The target is the sulfate transporter/antisigma-factor antagonist STAS from Chrysiogenaceae.

Target sequence: MSSPNQHSVETIDDVVVVTIGEDLNNPRSNMAFNDFLKEVYREHNPRKLLLSFEKVVFIDSSGIKEIILAHRHQQNVKGQLACAQLSTALLDLFKMVRLDKVFKIFPSRGEALEALREMP

Starting nanobody, numbered sequentially along the chain: QVQLVESGGGLVQAGGSLRLSCAASGSDSLLLLTGWYRQAPGKQRELVAAILLDLLKFYADSVKGRFTISRDNAKNTVYLQMNSLKPGDTAVYYCNLFTVLYGEEDNYWGQGTQVTVSS

Backbone model:
Amino acid sequence: MSSPNQHSVETIDDVVVVTIGEDLNNPRSNMAFNDFLKEVYREHNPRKLLLSFEKVVFIDSSGIKEIILAHRHQQNVKGQLACAQLSTALLDLFKMVRLDKVFKIFPSRGEALEALREMP
Amino acid sequence: QVQLVESGGGLVQAGGSLRLSCAASGSDSLLLLTGWYRQAPGKQRELVAAILLDLLKFYADSVKGRFTISRDNAKNTVYLQMNSLKPGDTAVYYCNLFTVLYGEEDNYWGQGTQVTVSS
């Protein structure tokens, strides 16, 4: 029986969408997310990457580091990254640490997908 | 539980330089956002510079090109190099640390260090 609520990946048009399936709030979950993203990079080589936070309630400092590293990866391949569906609390945390100045953040998946389609 | 100790303030003539240090002790957790705020008499405390982890740096417009924030993870210390100082930089400078562990947000302030820039 596979473990439910793990991370998932799907492709919608030219956008690779990763749904983060658990909180990023301890060493195990943060490592698992890092490992998952490495597989996404290898198998999908996304030029447009969307991270969905719809299932994320808590994120710690190390989890935030993983999100920043995903941003750097997309910059290194001259691609795009967006984040979507952050809870009010998580969005407030991102603003507190100034990540709203770094990431493209959208309230909904649909808005994020529309914005990413309009990019090169 | 976390203690922040600022040092490096003082009196300097306009055009001079100072280097502020903020040493963090008593923390096992990853420092998320660390930085410097300043407050002049009768004014609100304002952000001067911040460093997110050791990856991203942010500066107030008034100090860009003159101030540089840096971090030494081995010493758990954040530095603010202040060059080309102006009388308007006169203020008490406060070190600030923000972190999140297990969903708990922690925000710590240092005692402040005075910087005085004379003409």

Every structure and every effect on binding here is a prediction model's presumably reasonable guess, and none has been measured.

## Trial 1: Positions 33, 52 and 56

We begin with three binder edits, L33K, L52Y and L56S. Leu33 in CDR1 rests on target Val97; in CDR2, Leu52 meets target Ile68 and Leu99, and Leu56 meets target Val102.

Against the starting design, our first reference, the modelled interface deteriorates sharply. No reliable pose emerges, probably because these greasy partners suit polar replacements poorly.

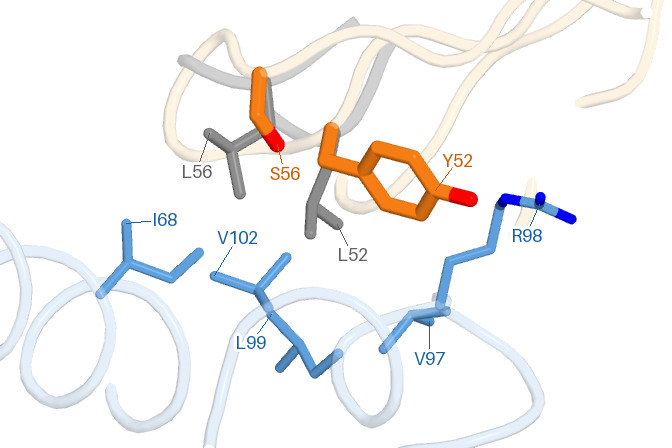
L52Y and L56S laid onto the reference pose, with old side chains gray, new ones orange, and target Ile68, Val97, Arg98, Leu99 and Val102 blue. Each close-up shows one of several predicted models, with close polar atoms joined by dashes; the discussion ignores those that don't recur across predictions.

## Trial 2: Positions 30 and 58

Next come L30G and F58S. The binder's Leu30 lies against target Ser61 and Ser62, and its Phe58 against target Arg98 and Val102.

The modelled interface deteriorates severely, leaving the binder's placement uncertain. Both edits strip away nonpolar surface, so either could be responsible.

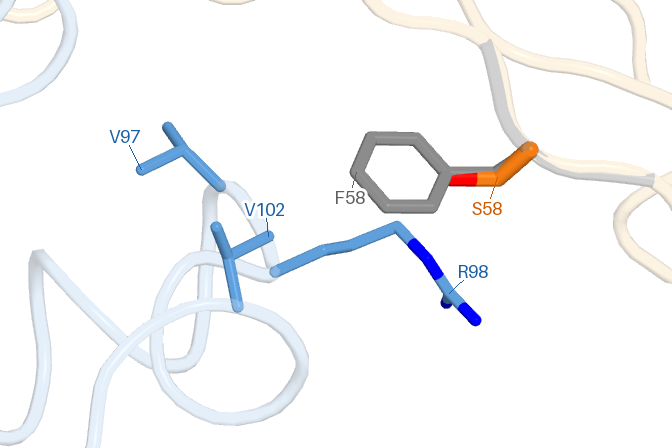
F58S laid onto the reference pose, beside target Val97, Arg98 and Val102.

## Trial 3: Positions 32 and 33

What about L32I and L33I? Both CDR1 leucines touch target Val97, and Leu32 also reaches target Ser61 and Ile64.

We get a large deterioration of the modelled interface and no trustworthy pose. Isoleucine is equally greasy but branches nearer the backbone, which suggests that shape matters here.

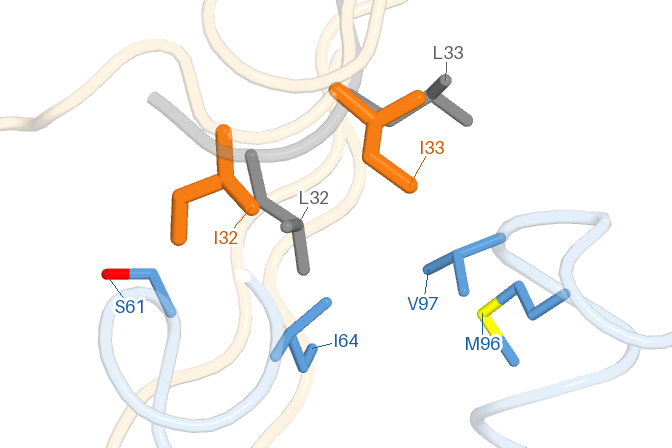
L32I and L33I with target Ser61, Ile64, Met96 and Val97.

## Trial 4: Positions 32 and 58

Now take L32M and F58Y. The leucine sits among target Ser61, Ile64 and Val97, the phenylalanine against target Arg98 and Val102.

The modelled interface deteriorates, although both replacements keep those partners. The contacts don't explain it; methionine's flexibility or tyrosine's hydroxyl may carry a cost.

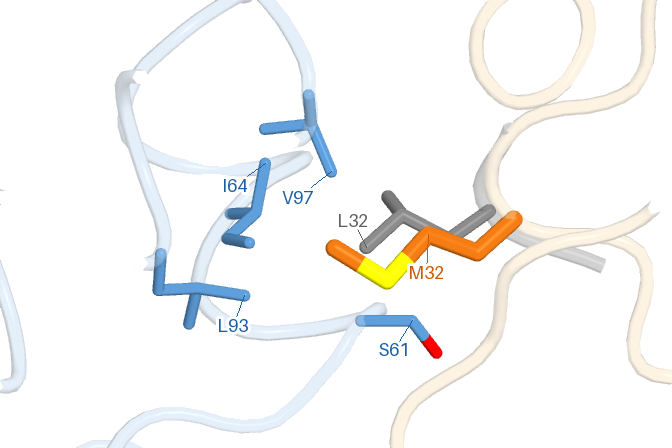
L32M with target Ser61, Ile64, Leu93 and Val97.

## Trial 5: Position 56

L56G comes alone, changing the CDR2 leucine that leans on target Val102.

Here the modelled interface deteriorates greatly, and the binder has no dependable placement. Glycine presumably leaves that valine uncovered and may also loosen the loop.

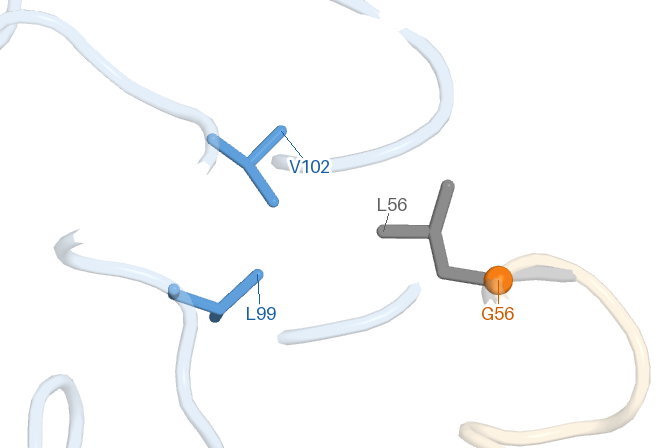
L56G laid onto the reference pose, near target Leu99 and Val102.

## Trial 6: Position 99

In CDR3, T99S replaces a threonine that hydrogen-bonds to target Ser61.

The modelled interface is essentially unchanged, and we keep the reference. The new serine only grazes target Ser61, so that hydrogen bond seems to contribute little.

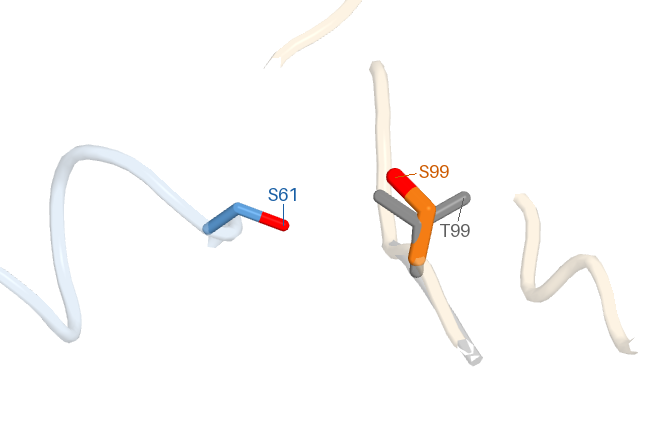
T99S beside target Ser61.

## Trial 7: Positions 32 and 103

L32F arrives with G103A. Binder Leu32 contacts target Ser61, Ile64 and Val97, while Gly103 in CDR3 has no consistent partner.

This pair makes the modelled interface deteriorate. The ring keeps leucine's partners, and the alanine brushes the target's Phe58. Perhaps the ring is too bulky, but we cannot separate the edits.

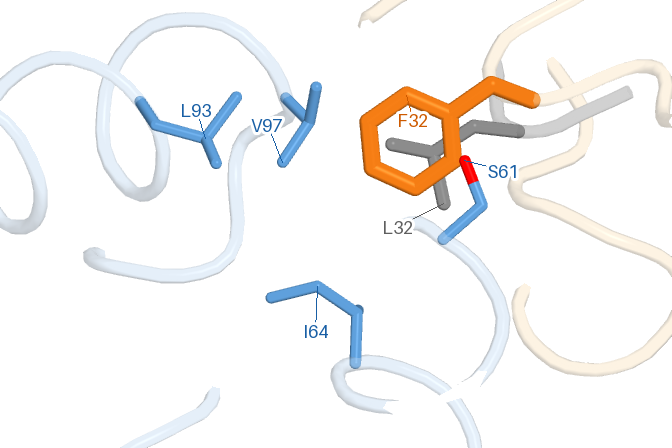
L32F among target Ser61, Ile64, Leu93 and Val97.

## Trial 8: Positions 56 and 102

Consider L56I with Y102G. The binder's Leu56 touches target Val102, while its own Tyr102 makes no lasting contact.

The modelled interface improves, and this becomes the reference. Isoleucine retains the valine contact, and glycine skims target Asn25 and Asp60. The gain could reflect a snugger hydrophobic fit, a freer CDR3 backbone, or both.

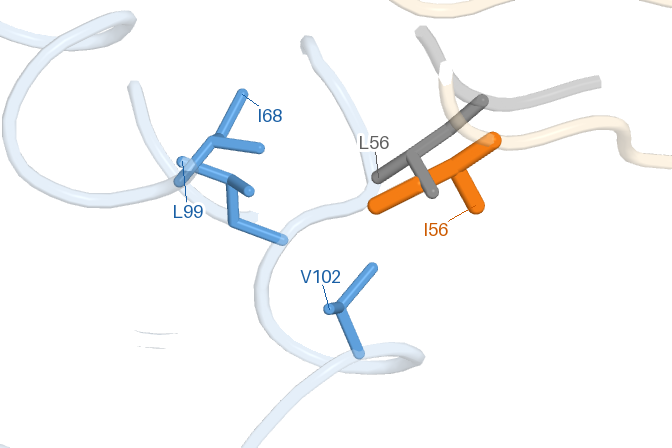
L56I with target Ile68, Leu99 and Val102.

## Trial 9: Positions 34, 101 and 105

Now we have T34V, L101T and E105Q. Binder Thr34 and Leu101 lack steady partners, and Glu105 only grazes target Leu93 and Met96.

Together they improve the modelled interface, and all three enter the reference. Val34 and Thr101 still lack partners, while Gln105 brushes target Leu93. Contacts explain little here, though removing a charge beside a greasy patch might help.

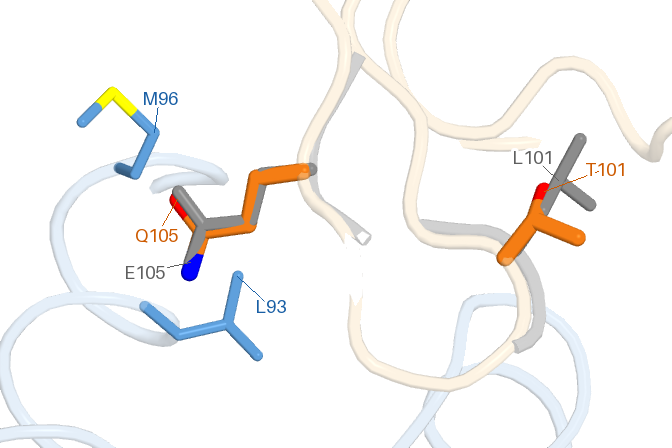
E105Q and L101T with target Leu93 and Met96.

## Trial 10: Position 58

F58L changes only the binder ring lying against target Arg98 and Val102.

The deterioration of the modelled interface is large. Leucine keeps the arginine contact but loses the valine, suggesting that it takes the ring's reach and flat face to span both.

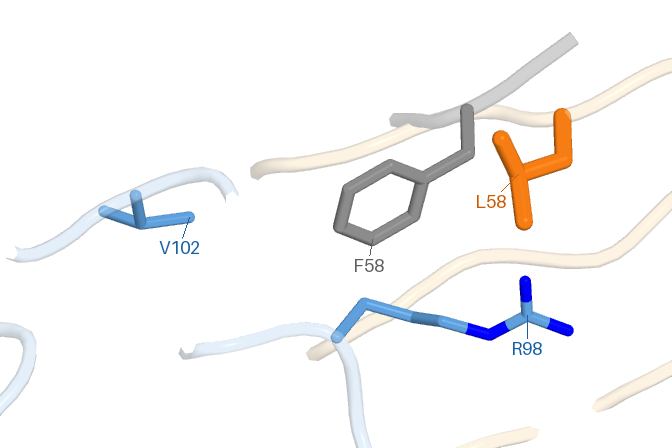
F58L beside target Arg98 and Val102.

## Trial 11: Positions 58 and 105

F58Y now comes with Q105I. The phenylalanine spans target Arg98 and Val102; the glutamine lightly touches target Leu93.

Overall, the modelled interface deteriorates. Ile105 settles onto target Leu93 and Met96, and binder Val100 picks up that leucine too. But Tyr58 misses target Val102, and binder Phe98 loses target Leu93 and Val97. Those losses may outweigh the gains.

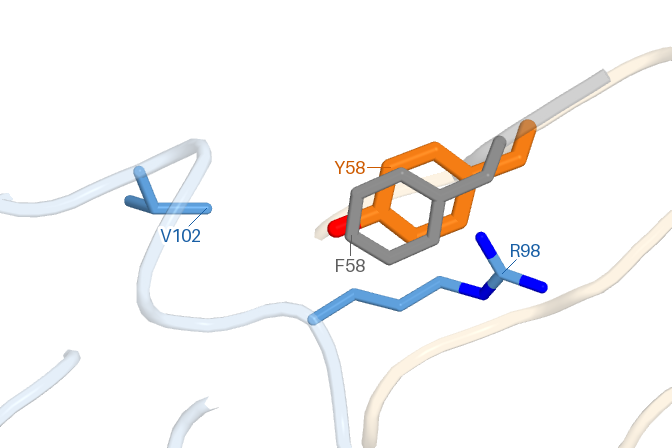
F58Y beside target Arg98 and Val102.

## Trial 12: Position 103

G103R puts arginine where a CDR3 glycine has no regular contact with the target.

With this edit the modelled interface improves, giving us a new reference. Arg103 lies against the target's Phe58. That added contact is the likely reason, since arginine's long chain and flat, charged tip both suit an aromatic ring.

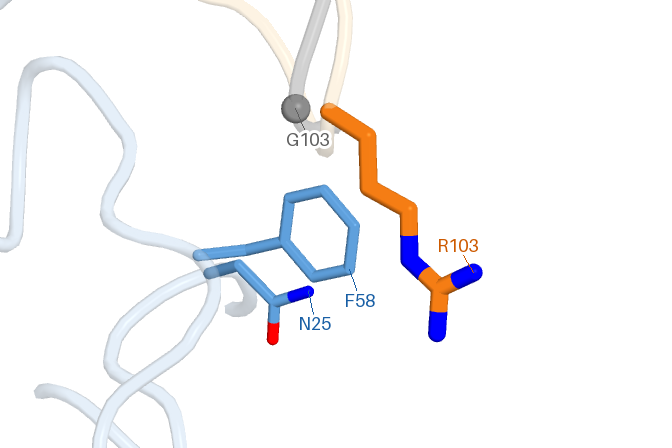
G103R with target Asn25 and Phe58.

## Trial 13: Positions 33, 98 and 99

Next are L33Q, F98L and T99F. The binder's Leu33 touches target Val97, its Phe98 covers target Leu93, Met96 and Val97, and its Thr99 hydrogen-bonds to target Ser61.

The modelled interface holds about level, so the reference stays. Leu98 keeps only target Met96, and Phe99 has no steady partner. However, Gln33 hydrogen-bonds to target Arg98, binder Leu30 gains a backbone hydrogen bond to target Ser61, and binder Leu52 and Leu53 reach target Val97 and Ile64, respectively. Gains and losses apparently cancel.

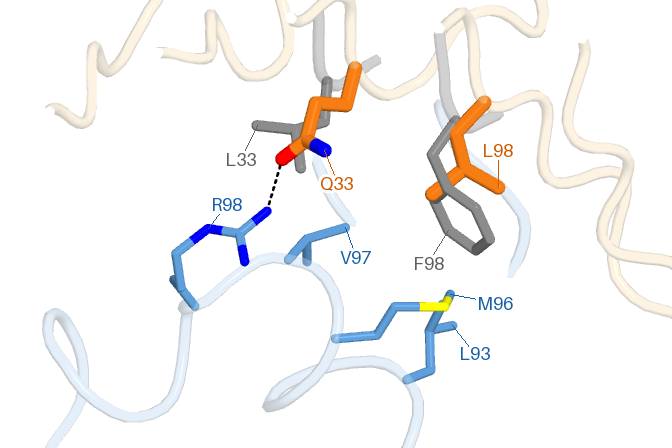
F98L and L33Q with target Leu93, Met96, Val97 and Arg98.

## Trial 14: Positions 32, 98 and 103

Take L32A, F98Y and R103F together. The leucine meets target Ser61, Ile64 and Val97; the phenylalanine, target Leu93, Met96 and Val97; and the arginine, target Phe58.

The modelled interface deteriorates drastically, with no credible pose to inspect. Alanine may leave a cavity, or tyrosine may bury a hydroxyl, and losing the arginine could also matter.

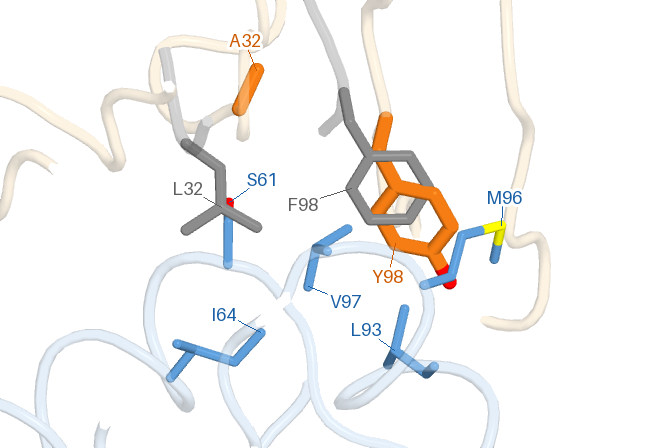
F98Y and L32A with target Ser61, Ile64, Leu93, Met96 and Val97.

## Trial 15: Position 98

Here F98L appears by itself, replacing the ring over target Leu93, Met96 and Val97.

We see the modelled interface deteriorate. The smaller side chain loses target Leu93, and closer contact there from binder Gln105 apparently cannot compensate. The companion edits in trial 13 probably offset this cost.

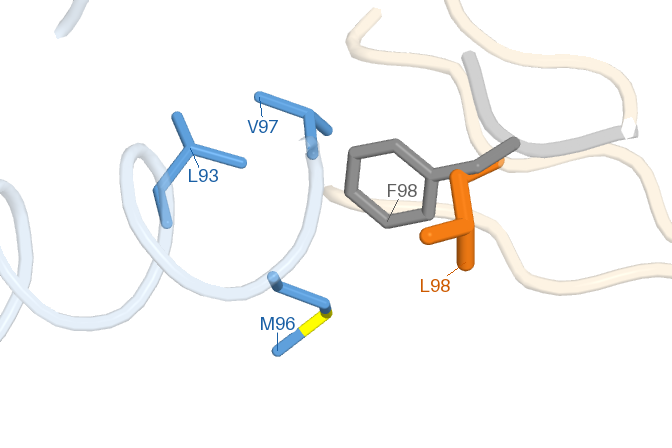
F98L against target Leu93, Met96 and Val97.

## Trial 16: Positions 58 and 98

Now F58N joins F98L. The first ring contacts target Arg98 and Val102, the second target Leu93, Met96 and Val97.

A steep deterioration of the modelled interface follows. Asn58 merely brushes target Arg98 and Leu98 holds only target Met96, although binder Leu52 gains target Val97. Since F98L alone costs less, the small, polar asparagine likely adds the damage.

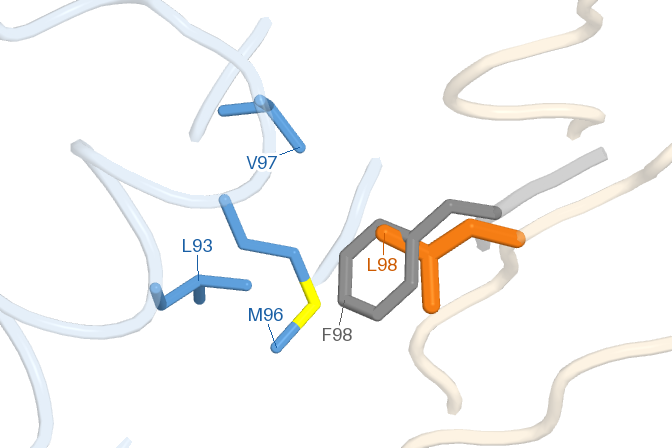
The F98L edit of this pair, with target Leu93, Met96 and Val97.

## Trial 17: Position 55

L55N changes a CDR2 leucine that, in the reference, rests on target Ile68 and Arg72.

The modelled interface deteriorates heavily, and no convincing pose remains. Asparagine is similar in size but polar, so this stretch of target helix probably needs a nonpolar partner.

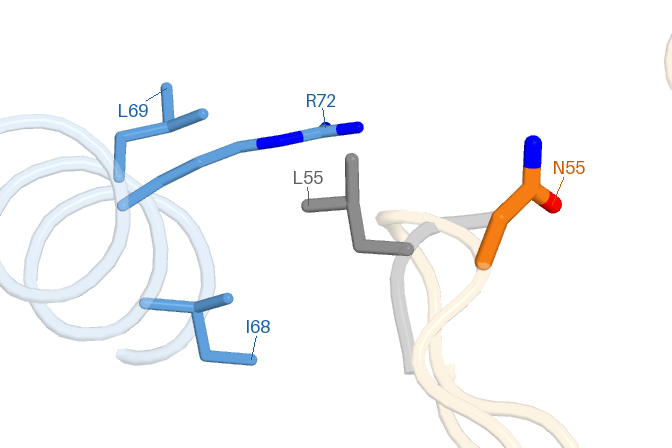
L55N laid onto the reference pose, near target Ile68, Leu69 and Arg72.

## Trial 18: Positions 30, 33 and 52

What happens with L30F, L33F and L52F? The first leucine touches target Ser61, the second target Val97, and the third target Ile68 and Leu99.

The modelled interface deteriorates by a wide margin, and the binder cannot be placed reliably. Three rings may crowd the site, though we cannot single one out.

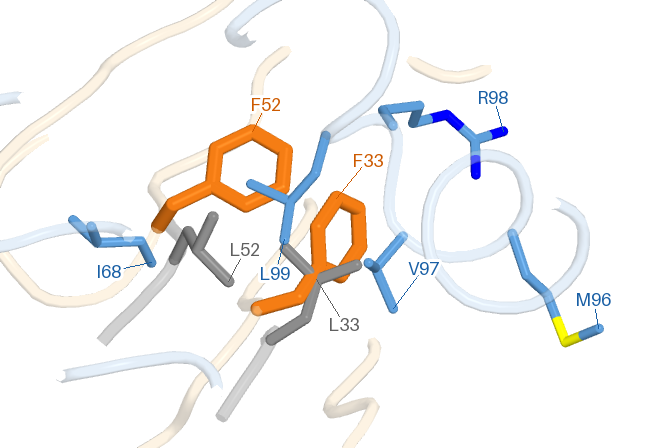
L52F and L33F with target Ile68, Met96, Val97, Arg98 and Leu99.

## Trial 19: Position 102

G102A adds a methyl group to the binder glycine that skims target Asn25, Ile59 and Asp60.

In response, the modelled interface deteriorates. Alanine grazes target Phe58 and Asp60. Such faint contacts explain little, but the loop may favor a bend that glycine adopts more easily.

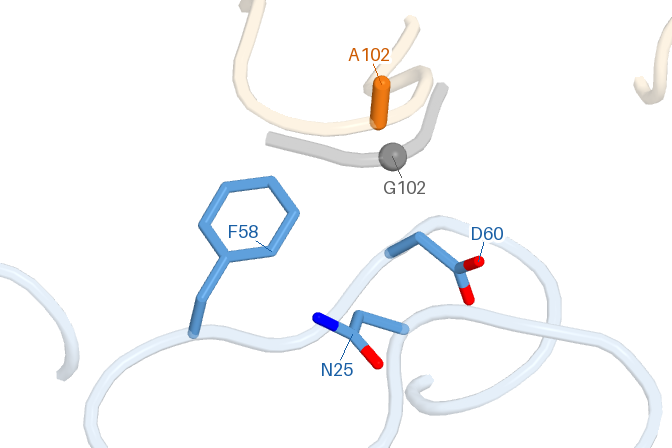
G102A with target Asn25, Phe58 and Asp60.

## What this target wants

The best design is the reference from trial 12, carrying T34V, L56I, L101T, Y102G, G103R and E105Q. Its modelled interface is confidently predicted and greatly improved over the start.

Final sequence: QVQLVESGGGLVQAGGSLRLSCAASGSDSLLLLVGWYRQAPGKQRELVAAILLDLIKFYADSVKGRFTISRDNAKNTVYLQMNSLKPGDTAVYYCNLFTVTGREQDNYWGQGTQVTVSS

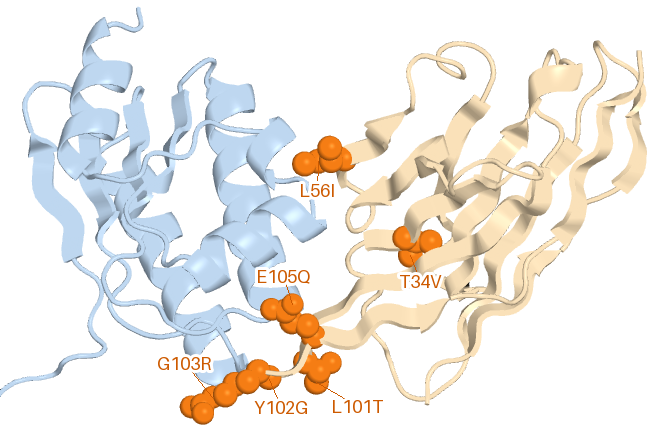
The whole final complex, with the target pale blue, the binder pale orange and side chains that differ from the start as orange spheres.

The predictions favor a closely fitted hydrophobic surface over the target's helical Ile64, Ile68, Leu93, Met96, Val97, Leu99 and Val102. On the binder, single edits support phenylalanine at 58 and 98, leucine at 55, and an aliphatic side chain at 56. Leucines at 30, 32, 33 and 52 extend that surface, although their evidence comes from combined edits, and 33 accepts glutamine in one combination.

In CDR3, the predictions favor glycine at 102 and arginine at 103, facing the target's loop residues, while threonine at 99 seems replaceable. Binder Val100 makes backbone hydrogen bonds with target Ser61, and binder Leu53 rests on target Lys65, but neither is tested by an edit.

For predicted binding, avoid tiny or polar side chains at binder positions 55, 56 and 58, trading either interface phenylalanine for leucine alone, and assuming that any greasy residue can stand in for another.